Side-chain swaps in a minibinder against a protein adenylyltransferase

We started from an 82-residue minibinder, modelled with its first and third helices lying against the target, a protein adenylyltransferase. All structures and outcomes here are model-based predictions, untested by experiment.

Target sequence: MRRDAALKILREHKQELEGRYGVTRLGIFGSVARDEAAEDSDVDVVVEMAPDLFGRASLKEELETILGAKVDLVRYWRRMNHYLKRRIDMEAHYV

Starting binder: NLSEEKLKLRLEAIKEVAAMAEKVEDPEKISAEVVKKPLKKLKKLVKFFEKVDPEFAKYLKKIVEAMKDILKEAEASEKEEQ

Here is the predicted structure of the unmutated complex.
Amino acid sequence: MRRDAALKILREHKQELEGRYGVTRLGIFGSVARDEAAEDSDVDVVVEMAPDLFGRASLKEELETILGAKVDLVRYWRRMNHYLKRRIDMEAHYV
Amino acid sequence: NLSEEKLKLRLEAIKEVAAMAEKVEDPEKISAEVVKKPLKKLKKLVKFFEKVDPEFAKYLKKIVEAMKDILKEAEASEKEEQ
């Protein structure tokens, strides 16, 4: 999936996702964000939201539906995985 | 669509998962130790339902995947202080 296509889809659904899941930031990172992804690559999605186990599971499934691809969903927070946080800080494109 | 017996089993499992969710949704103390026991218990529920209610097992597997993501997010935080 191309970076601009993924961002367009996320931007079009952003308000609904914010209202439904309490998302305050929404973006992509990884190979799609670097525009290096193969057509069938997973999409790395980063969000800011309160901890919510059921909400995360539902959000991941909805993102997979609207993007038409498997989604790796990561919640950004201050004390998260250091390597992952650095990758997101360097690569993320937010909508 | 569901038999009464299946519905009863699902409701009991949902109560257990809700208790697990409360433990891993504490914004003050998300840590690998807090997540590991609930994750192990949830995987056992999946194995049970795979035999008796495969569609509900699919639903529980989605929760397992979310909990695994939480565990990965937490593990490196514990190591960084050392």
């Amino acid at each position: 999936m191309r970076r601009d296509a993924a961002l367009k889809i996320l931007r079009e659904h952003k308000q609904e996702l914010e209202g439904r899941y309490g998302v305050t930031r929404l973006g992509i990172f990884g190979s799609v964000a670097r525009d290096e992804a193969a057509e069938d690559s997973d999409v790395d999605v980063v969000v800011e939201m309160a901890p919510d186990l059921f909400g995360r599971a539902s959000l991941k499934e909805e993102l997979e539906t609207i993007l038409g691809a498997k989604v790796d969903l990561v919640r950004y927070w201050r004390r998260m995985n250091h390597y992952l946080k650095r990758r997101i800080d360097m690569e993320a494109h937010y909508v | 669509n569901l038999s009464e017996e299946k519905l009863k089993l699902r409701l009991e499992a949902i109560k257990e998962v809700a208790a697990m969710a409360e433990k891993v949704e504490d914004p003050e103390k998300i840590s690998a130790e807090v997540v590991k026991k609930p994750l192990k218990k949830l995987k056992k529920l999946v194995k049970f339902f795979e035999k008796v209610d495969p569609e509900f097992a699919k639903y529980l597997k989605k929760i397992v995947e979310a909990m695994k993501d939480i565990l990965k997010e937490a593990e490196a935080s514990e190591k960084e202080e050392q």

The binder's Val17, Ala21, Ile63 and Met67 covered a hydrophobic patch formed by the target's Leu53 and Phe54. Alongside, the binder's Lys62, Asp69 and Glu73 made salt bridges to the target's Glu61, Lys60 and Arg56. At each step, binder residues were swapped in the working design, the best one so far, and the result was compared with it.

Step 1. Ile63Leu+Ser77Leu+Glu80Ala was predicted to be detrimental to binding. In helix 3, Ile63 had rested on the target's Leu53 and Phe54, Ser77 had only grazed the target, and Glu80 had made no lasting contact. The variant could not be placed reliably, so the contacts offered no explanation.

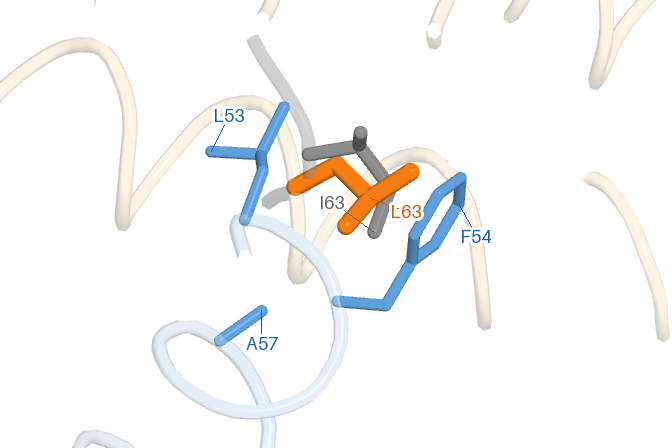
Ile63Leu beside the target's Leu53, Phe54 and Ala57, with the old side chain gray, the new one orange and target residues blue. Throughout, dashed lines are the polar contacts of just the one model drawn; a bond that most other predictions lack is treated as absent in the text.

Step 2. For Glu28Asp+Met67Arg+Glu73Tyr+Glu80Asn, the prediction was a large loss of affinity. Met67 had lain against the target's Leu53, and Glu73 had paired with its Arg56. No dependable pose emerged, but putting a charge on the hydrophobic patch and removing a salt bridge were both plausible costs.

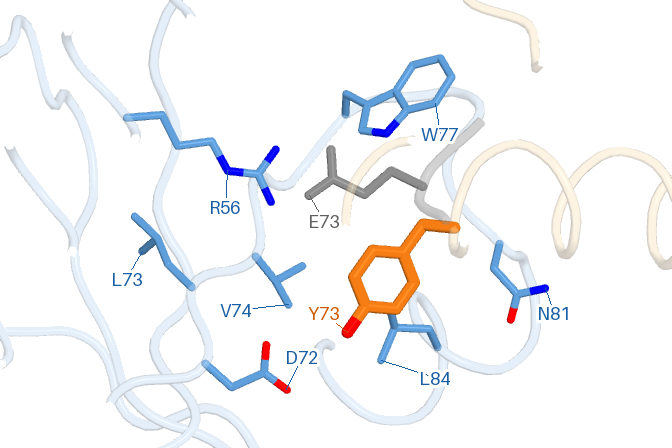
Glu73Tyr with target residues including Arg56, Val74 and Trp77.

Step 3. The binder carrying Ile70Glu underperformed the working design in predicted binding. Ile70, in helix 3, had leaned on the target's Arg56. Glutamate might have paired with that arginine, yet the model found no convincing placement, suggesting that nonpolar packing mattered more here than an opposite charge.

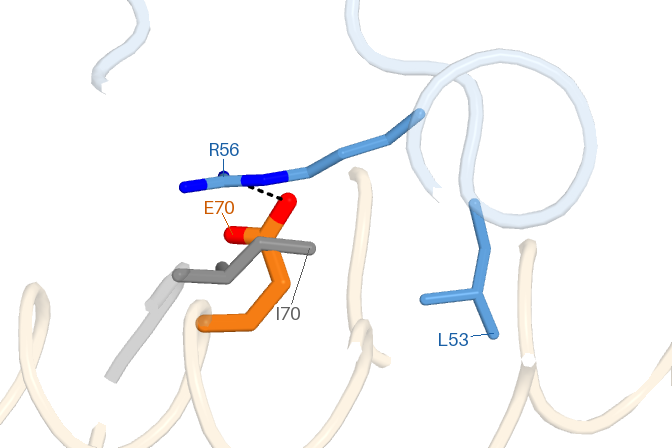
Ile70Glu with the target's Leu53 and Arg56.

Step 4. With Ile63Leu+Ala66Val+Ile70Trp, the binding outlook was likely negative. These three helix 3 positions had covered the target's Leu53, Phe54, Ala57 and Arg56. Valine and tryptophan may have crowded a close fit, though the uncertain pose left that a guess.

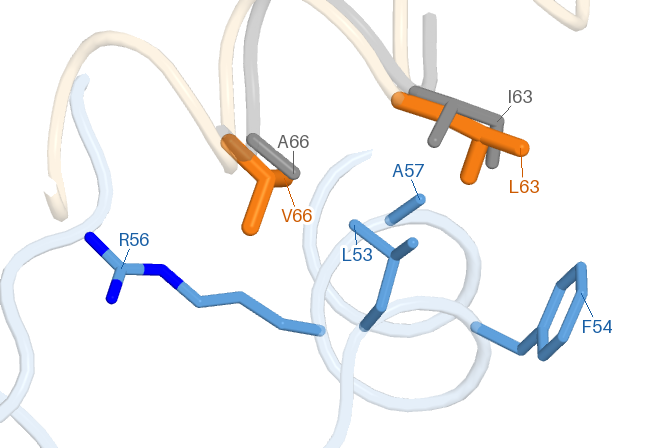
Ile63Leu+Ala66Val with the target's Leu53, Phe54, Arg56 and Ala57.

Step 5. The binder bearing Glu25Lys+Glu73Leu fell far below the working design in modelled binding. Glu25, in helix 1, had hydrogen-bonded to the backbone of the target's Leu53 while sitting near its like-charged Asp52. Lysine would remove that repulsion, but leucine could not keep the salt bridge to the target's Arg56. No settled pose separated the two effects.

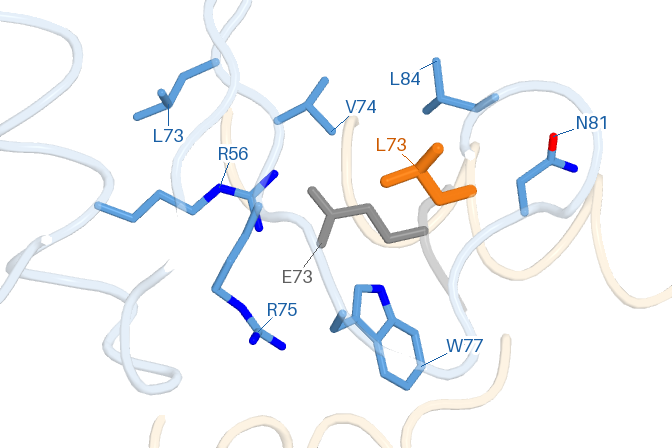
Glu73Leu with target residues including Arg56, Arg75 and Trp77.

Step 6. The Pro54Lys variant showed improved predicted binding and became the working design. Neither residue held a steady contact with the target, although the binder's Asp69 now packed against the target's Lys60. The benefit was presumably indirect, perhaps because lysine suited helix 3 better than proline, which lacks a backbone hydrogen-bond donor.

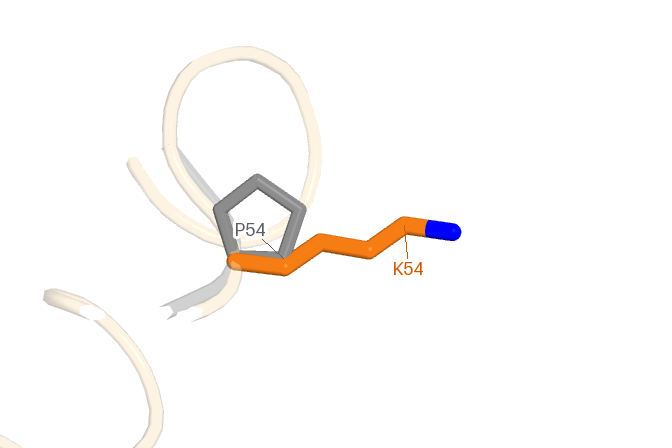
Pro54Lys, with the old binder laid onto the new pose and no target residue near enough to draw.

Step 7. Glu25Ser+Ile63Leu+Ala76Asp was computed to be beneficial, and we kept it. Ser25 merely brushed the target's Pro51, giving up the backbone hydrogen bond but also the repulsion from its Asp52. Leu63 retained only the target's Phe54, and Asp76, like the alanine, skimmed its Asn81. The pose shifted, bringing the binder's Ala21 onto Phe54 and its Ile30 onto the target's Trp77, while packing on the target's Lys60 was lost. Charge relief may have helped, but no swap was isolated.

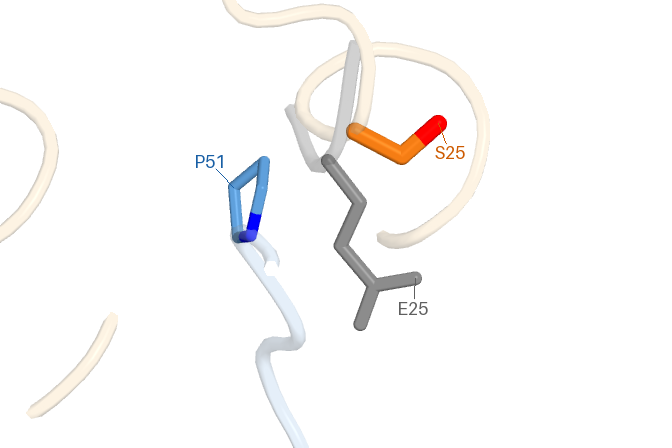
Glu25Ser near the target's Pro51, with the old binder laid onto the new pose.

Step 8. For Ile30Ser+Glu81Asn, the prediction was a gain of affinity, and both were carried forward. Surprisingly, both shed contacts: loop residue 30 left the target's Trp77 and Arg79, and binder residue 81 lost its salt bridge to Arg79. Meanwhile, the binder's Ser25 gained a hydrogen bond to the target's Leu53 backbone, and its Pro27 and Asp76 settled on the target's Trp77 and Asn81. That reseating may have outweighed the losses.

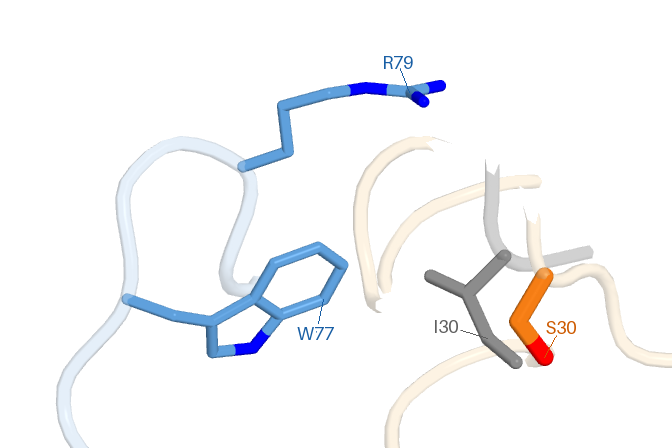
Ile30Ser with the target's Trp77 and Arg79.

Step 9. The binder carrying Leu2Val+Phe49His+Lys62Arg+Ser77Leu outperformed the working design in predicted binding and replaced it. Positions 2 and 49 made no lasting target contact, and Arg62 preserved the salt bridge to the target's Glu61. Leu77 traded serine's backbone hydrogen bond to the target's Arg79 for packing against that residue. The binder's Glu28 also paired with Arg79, and its Ala18 reached the target's Phe54. Any credit belonged to the group.

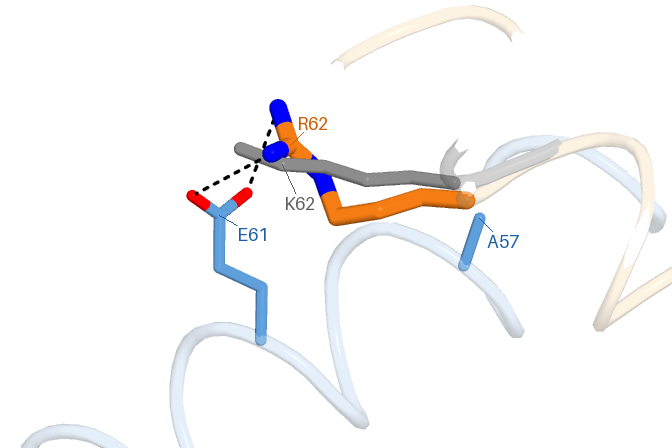
Lys62Arg with the target's Ala57 and Glu61.

Step 10. With Pro38Asn+Glu80Ala, the binding outlook was likely positive, and we adopted both. Position 38, in helix 2, stayed clear of the target, while Ala80 gave up glutamate's hydrogen bond and packing with the target's His82. The contacts did not explain the gain. All three swaps rejected in step 1 were now in the working design, suggesting that their effect depended on context.

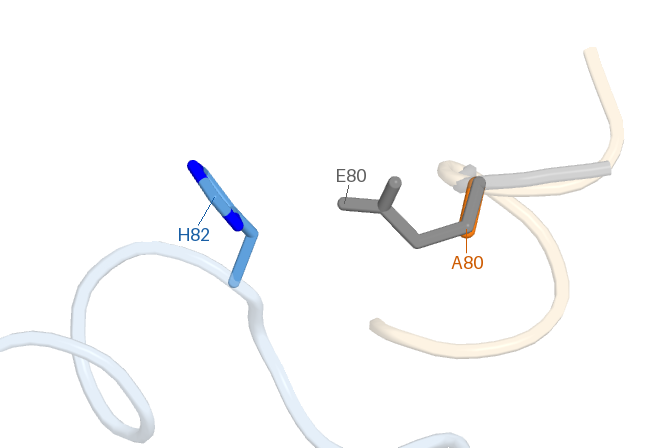
Glu80Ala with the target's His82.

Step 11. The binder bearing Val17Ile+Val24Glu+Leu63Arg+Met67Phe did far worse than the working design in modelled binding. The original residues had all sat on or beside the target's Leu53 and Phe54. No reliable pose remained; two new charges and added bulk probably suited this nonpolar surface poorly.

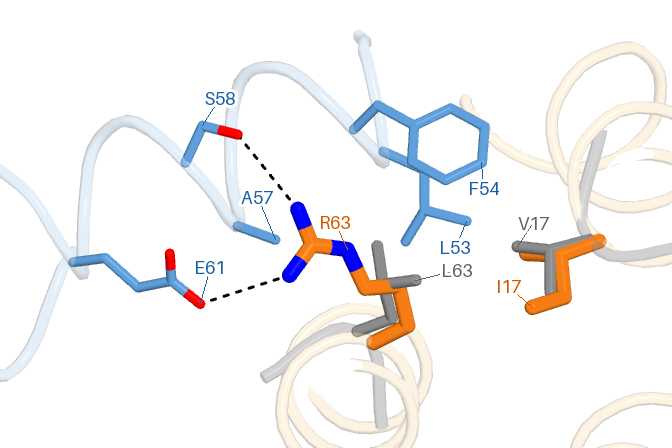
Leu63Arg+Val17Ile with target residues including Leu53, Phe54 and Ala57.

Step 12. The Glu28Pro+Leu63Phe+Leu77Lys variant showed greatly reduced predicted binding. Phe63 actually added the target's Leu53 to its contacts. However, Pro28 lost glutamate's packing on the target's Trp77 and its salt bridge to Arg79, and Lys77 left Arg79 for Trp77. Weakening the hold on that target loop was a plausible cause, though the binder's Arg62 also lost its bridge to the target's Glu64.

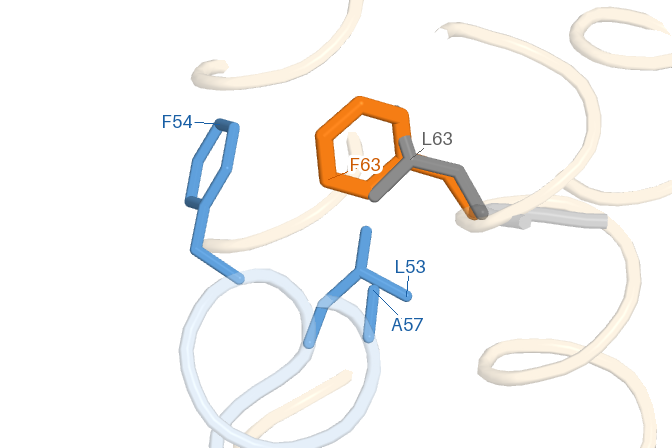
Leu63Phe with the target's Leu53, Phe54 and Ala57.

Step 13. Asp26Glu+Arg62Phe+Leu63Asp+Ala66Val was predicted to be strongly detrimental. Asp26 had touched the target's Pro51, Arg62 had bridged its Glu61 and Glu64, and Leu63 and Ala66 had covered its Ala57. The pose was unresolved, but losing both bridges and placing an acid by the target's Phe54 were likely penalties.

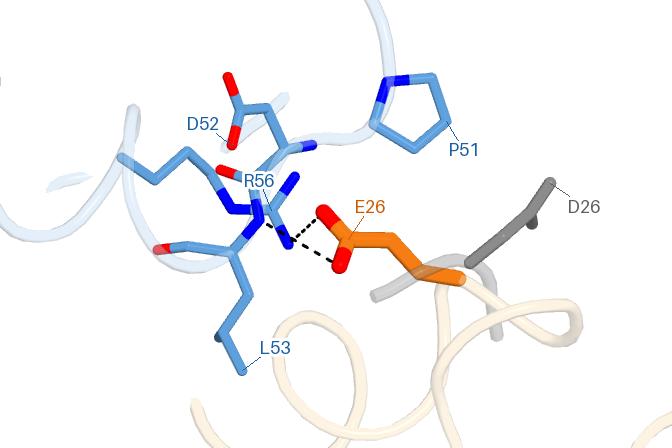
Asp26Glu with the target's Pro51, Asp52, Leu53 and Arg56.

Step 14. For Ala18Lys+Leu63Trp+Asp69Trp, the prediction was a loss of affinity. Lys18 and Trp63 still met the target's Phe54, and Trp69 added its Val74 to an existing contact with Arg56. But Trp63 lost the target's Ala57, and the binder's Arg62 let go of the target's Glu64. The extra bulk seemed to loosen the fit.

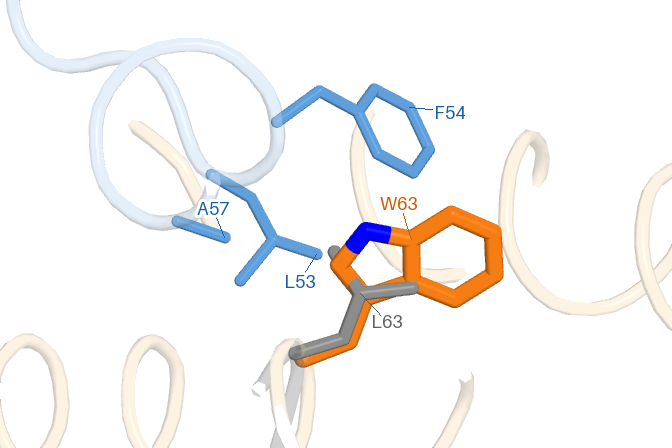
Leu63Trp with the target's Leu53, Phe54 and Ala57.

Step 15. The binder carrying Ala21Leu+Glu73Asp badly underperformed the working design in predicted binding, and had no trustworthy pose. Ala21 had nestled against the target's Leu53 and Phe54, while Glu73 had bridged its Arg56 and Arg75. Leucine may have been too large, or aspartate too short despite keeping the charge.

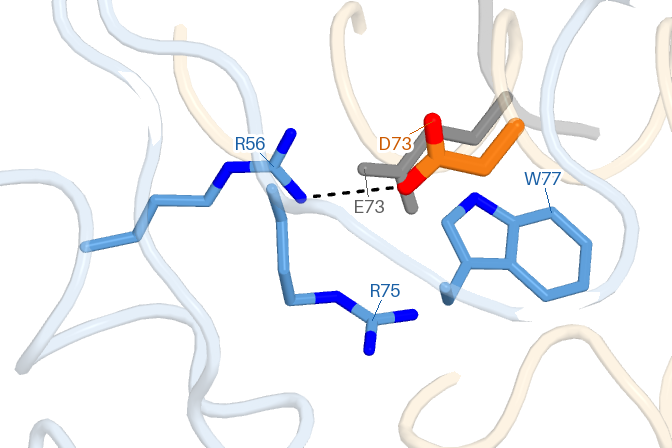
Glu73Asp with the target's Arg56, Arg75 and Trp77.

Step 16. With Arg62His+Leu63Pro+Glu73Asp+Asp76Asn, the binding outlook was likely very negative. The swaps altered both of helix 3's salt-bridging residues, Arg62 and Glu73, and put a proline where leucine had met the target's Phe54 and Ala57. Shorter reach and a distorted helix were reasonable suspects, with no firm pose to check them against.

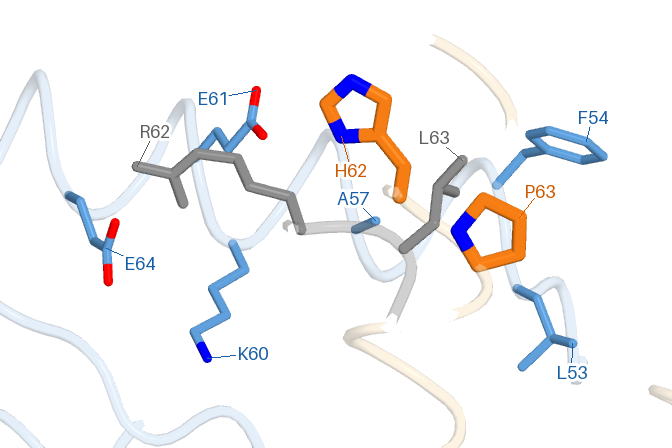
Arg62His+Leu63Pro with target residues including Phe54, Ala57, Glu61 and Glu64.

Step 17. The binder bearing Ala18Met+Leu77Trp fell below the working design in modelled binding. Met18 stayed on the target's Phe54, and the new tryptophan touched the target's Trp77 as well as Arg79. Yet Arg79 lost its salt bridge to the binder's Glu28 and its hydrogen bond to the binder's Asn81, so added bulk may have displaced useful polar contacts.

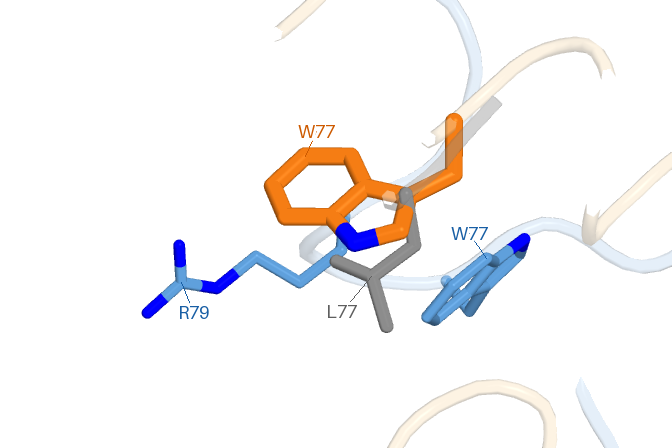
Leu77Trp with the target's Trp77 and Arg79.

The best design was the one from step 10, combining the swaps of steps 6 through 10. It had a confidently modelled interface and was predicted to bind far better than the start.

Final binder: NVSEEKLKLRLEAIKEVAAMAEKVSDPEKSSAEVVKKNLKKLKKLVKFHEKVDKEFAKYLKRLVEAMKDILKEAEDLEKANQ

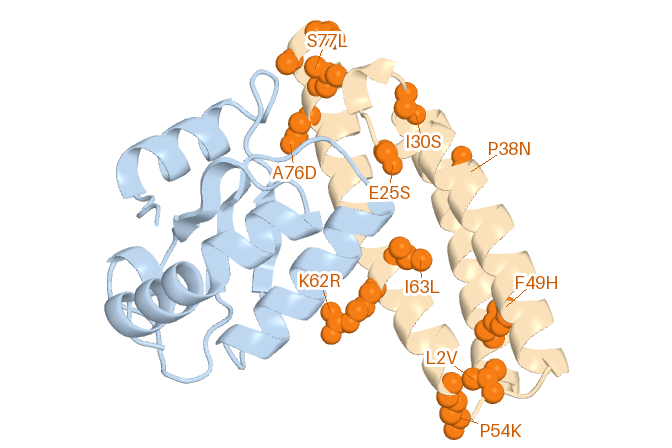
The final complex, with the target pale blue, the binder pale orange and side chains that differ from the start as orange spheres.

So what does this target want? Most swaps came in groups, so single-position lessons are tentative. The predictions favor small and medium nonpolar side chains over the target's Leu53, Phe54 and Ala57, supplied by the binder's Val17, Ala18, Ala21, Leu63, Ala66, Met67 and Ile70. Added charge, aromatic bulk or proline among these appeared only in losing steps.

Around that core, they favor long charged side chains: the binder's Arg62 for the target's Glu61 and Glu64, Glu73 for its Arg56 and Arg75, and Glu28 for its Arg79. They also favor a small, neutral hydrogen-bonding residue at binder position 25, near the target's Asp52, and Pro27 and Leu77 against the target's Trp77 and Arg79, respectively. They argue against shortening or neutralizing the salt-bridge partners, and against enlarging a side chain merely to touch more of the target.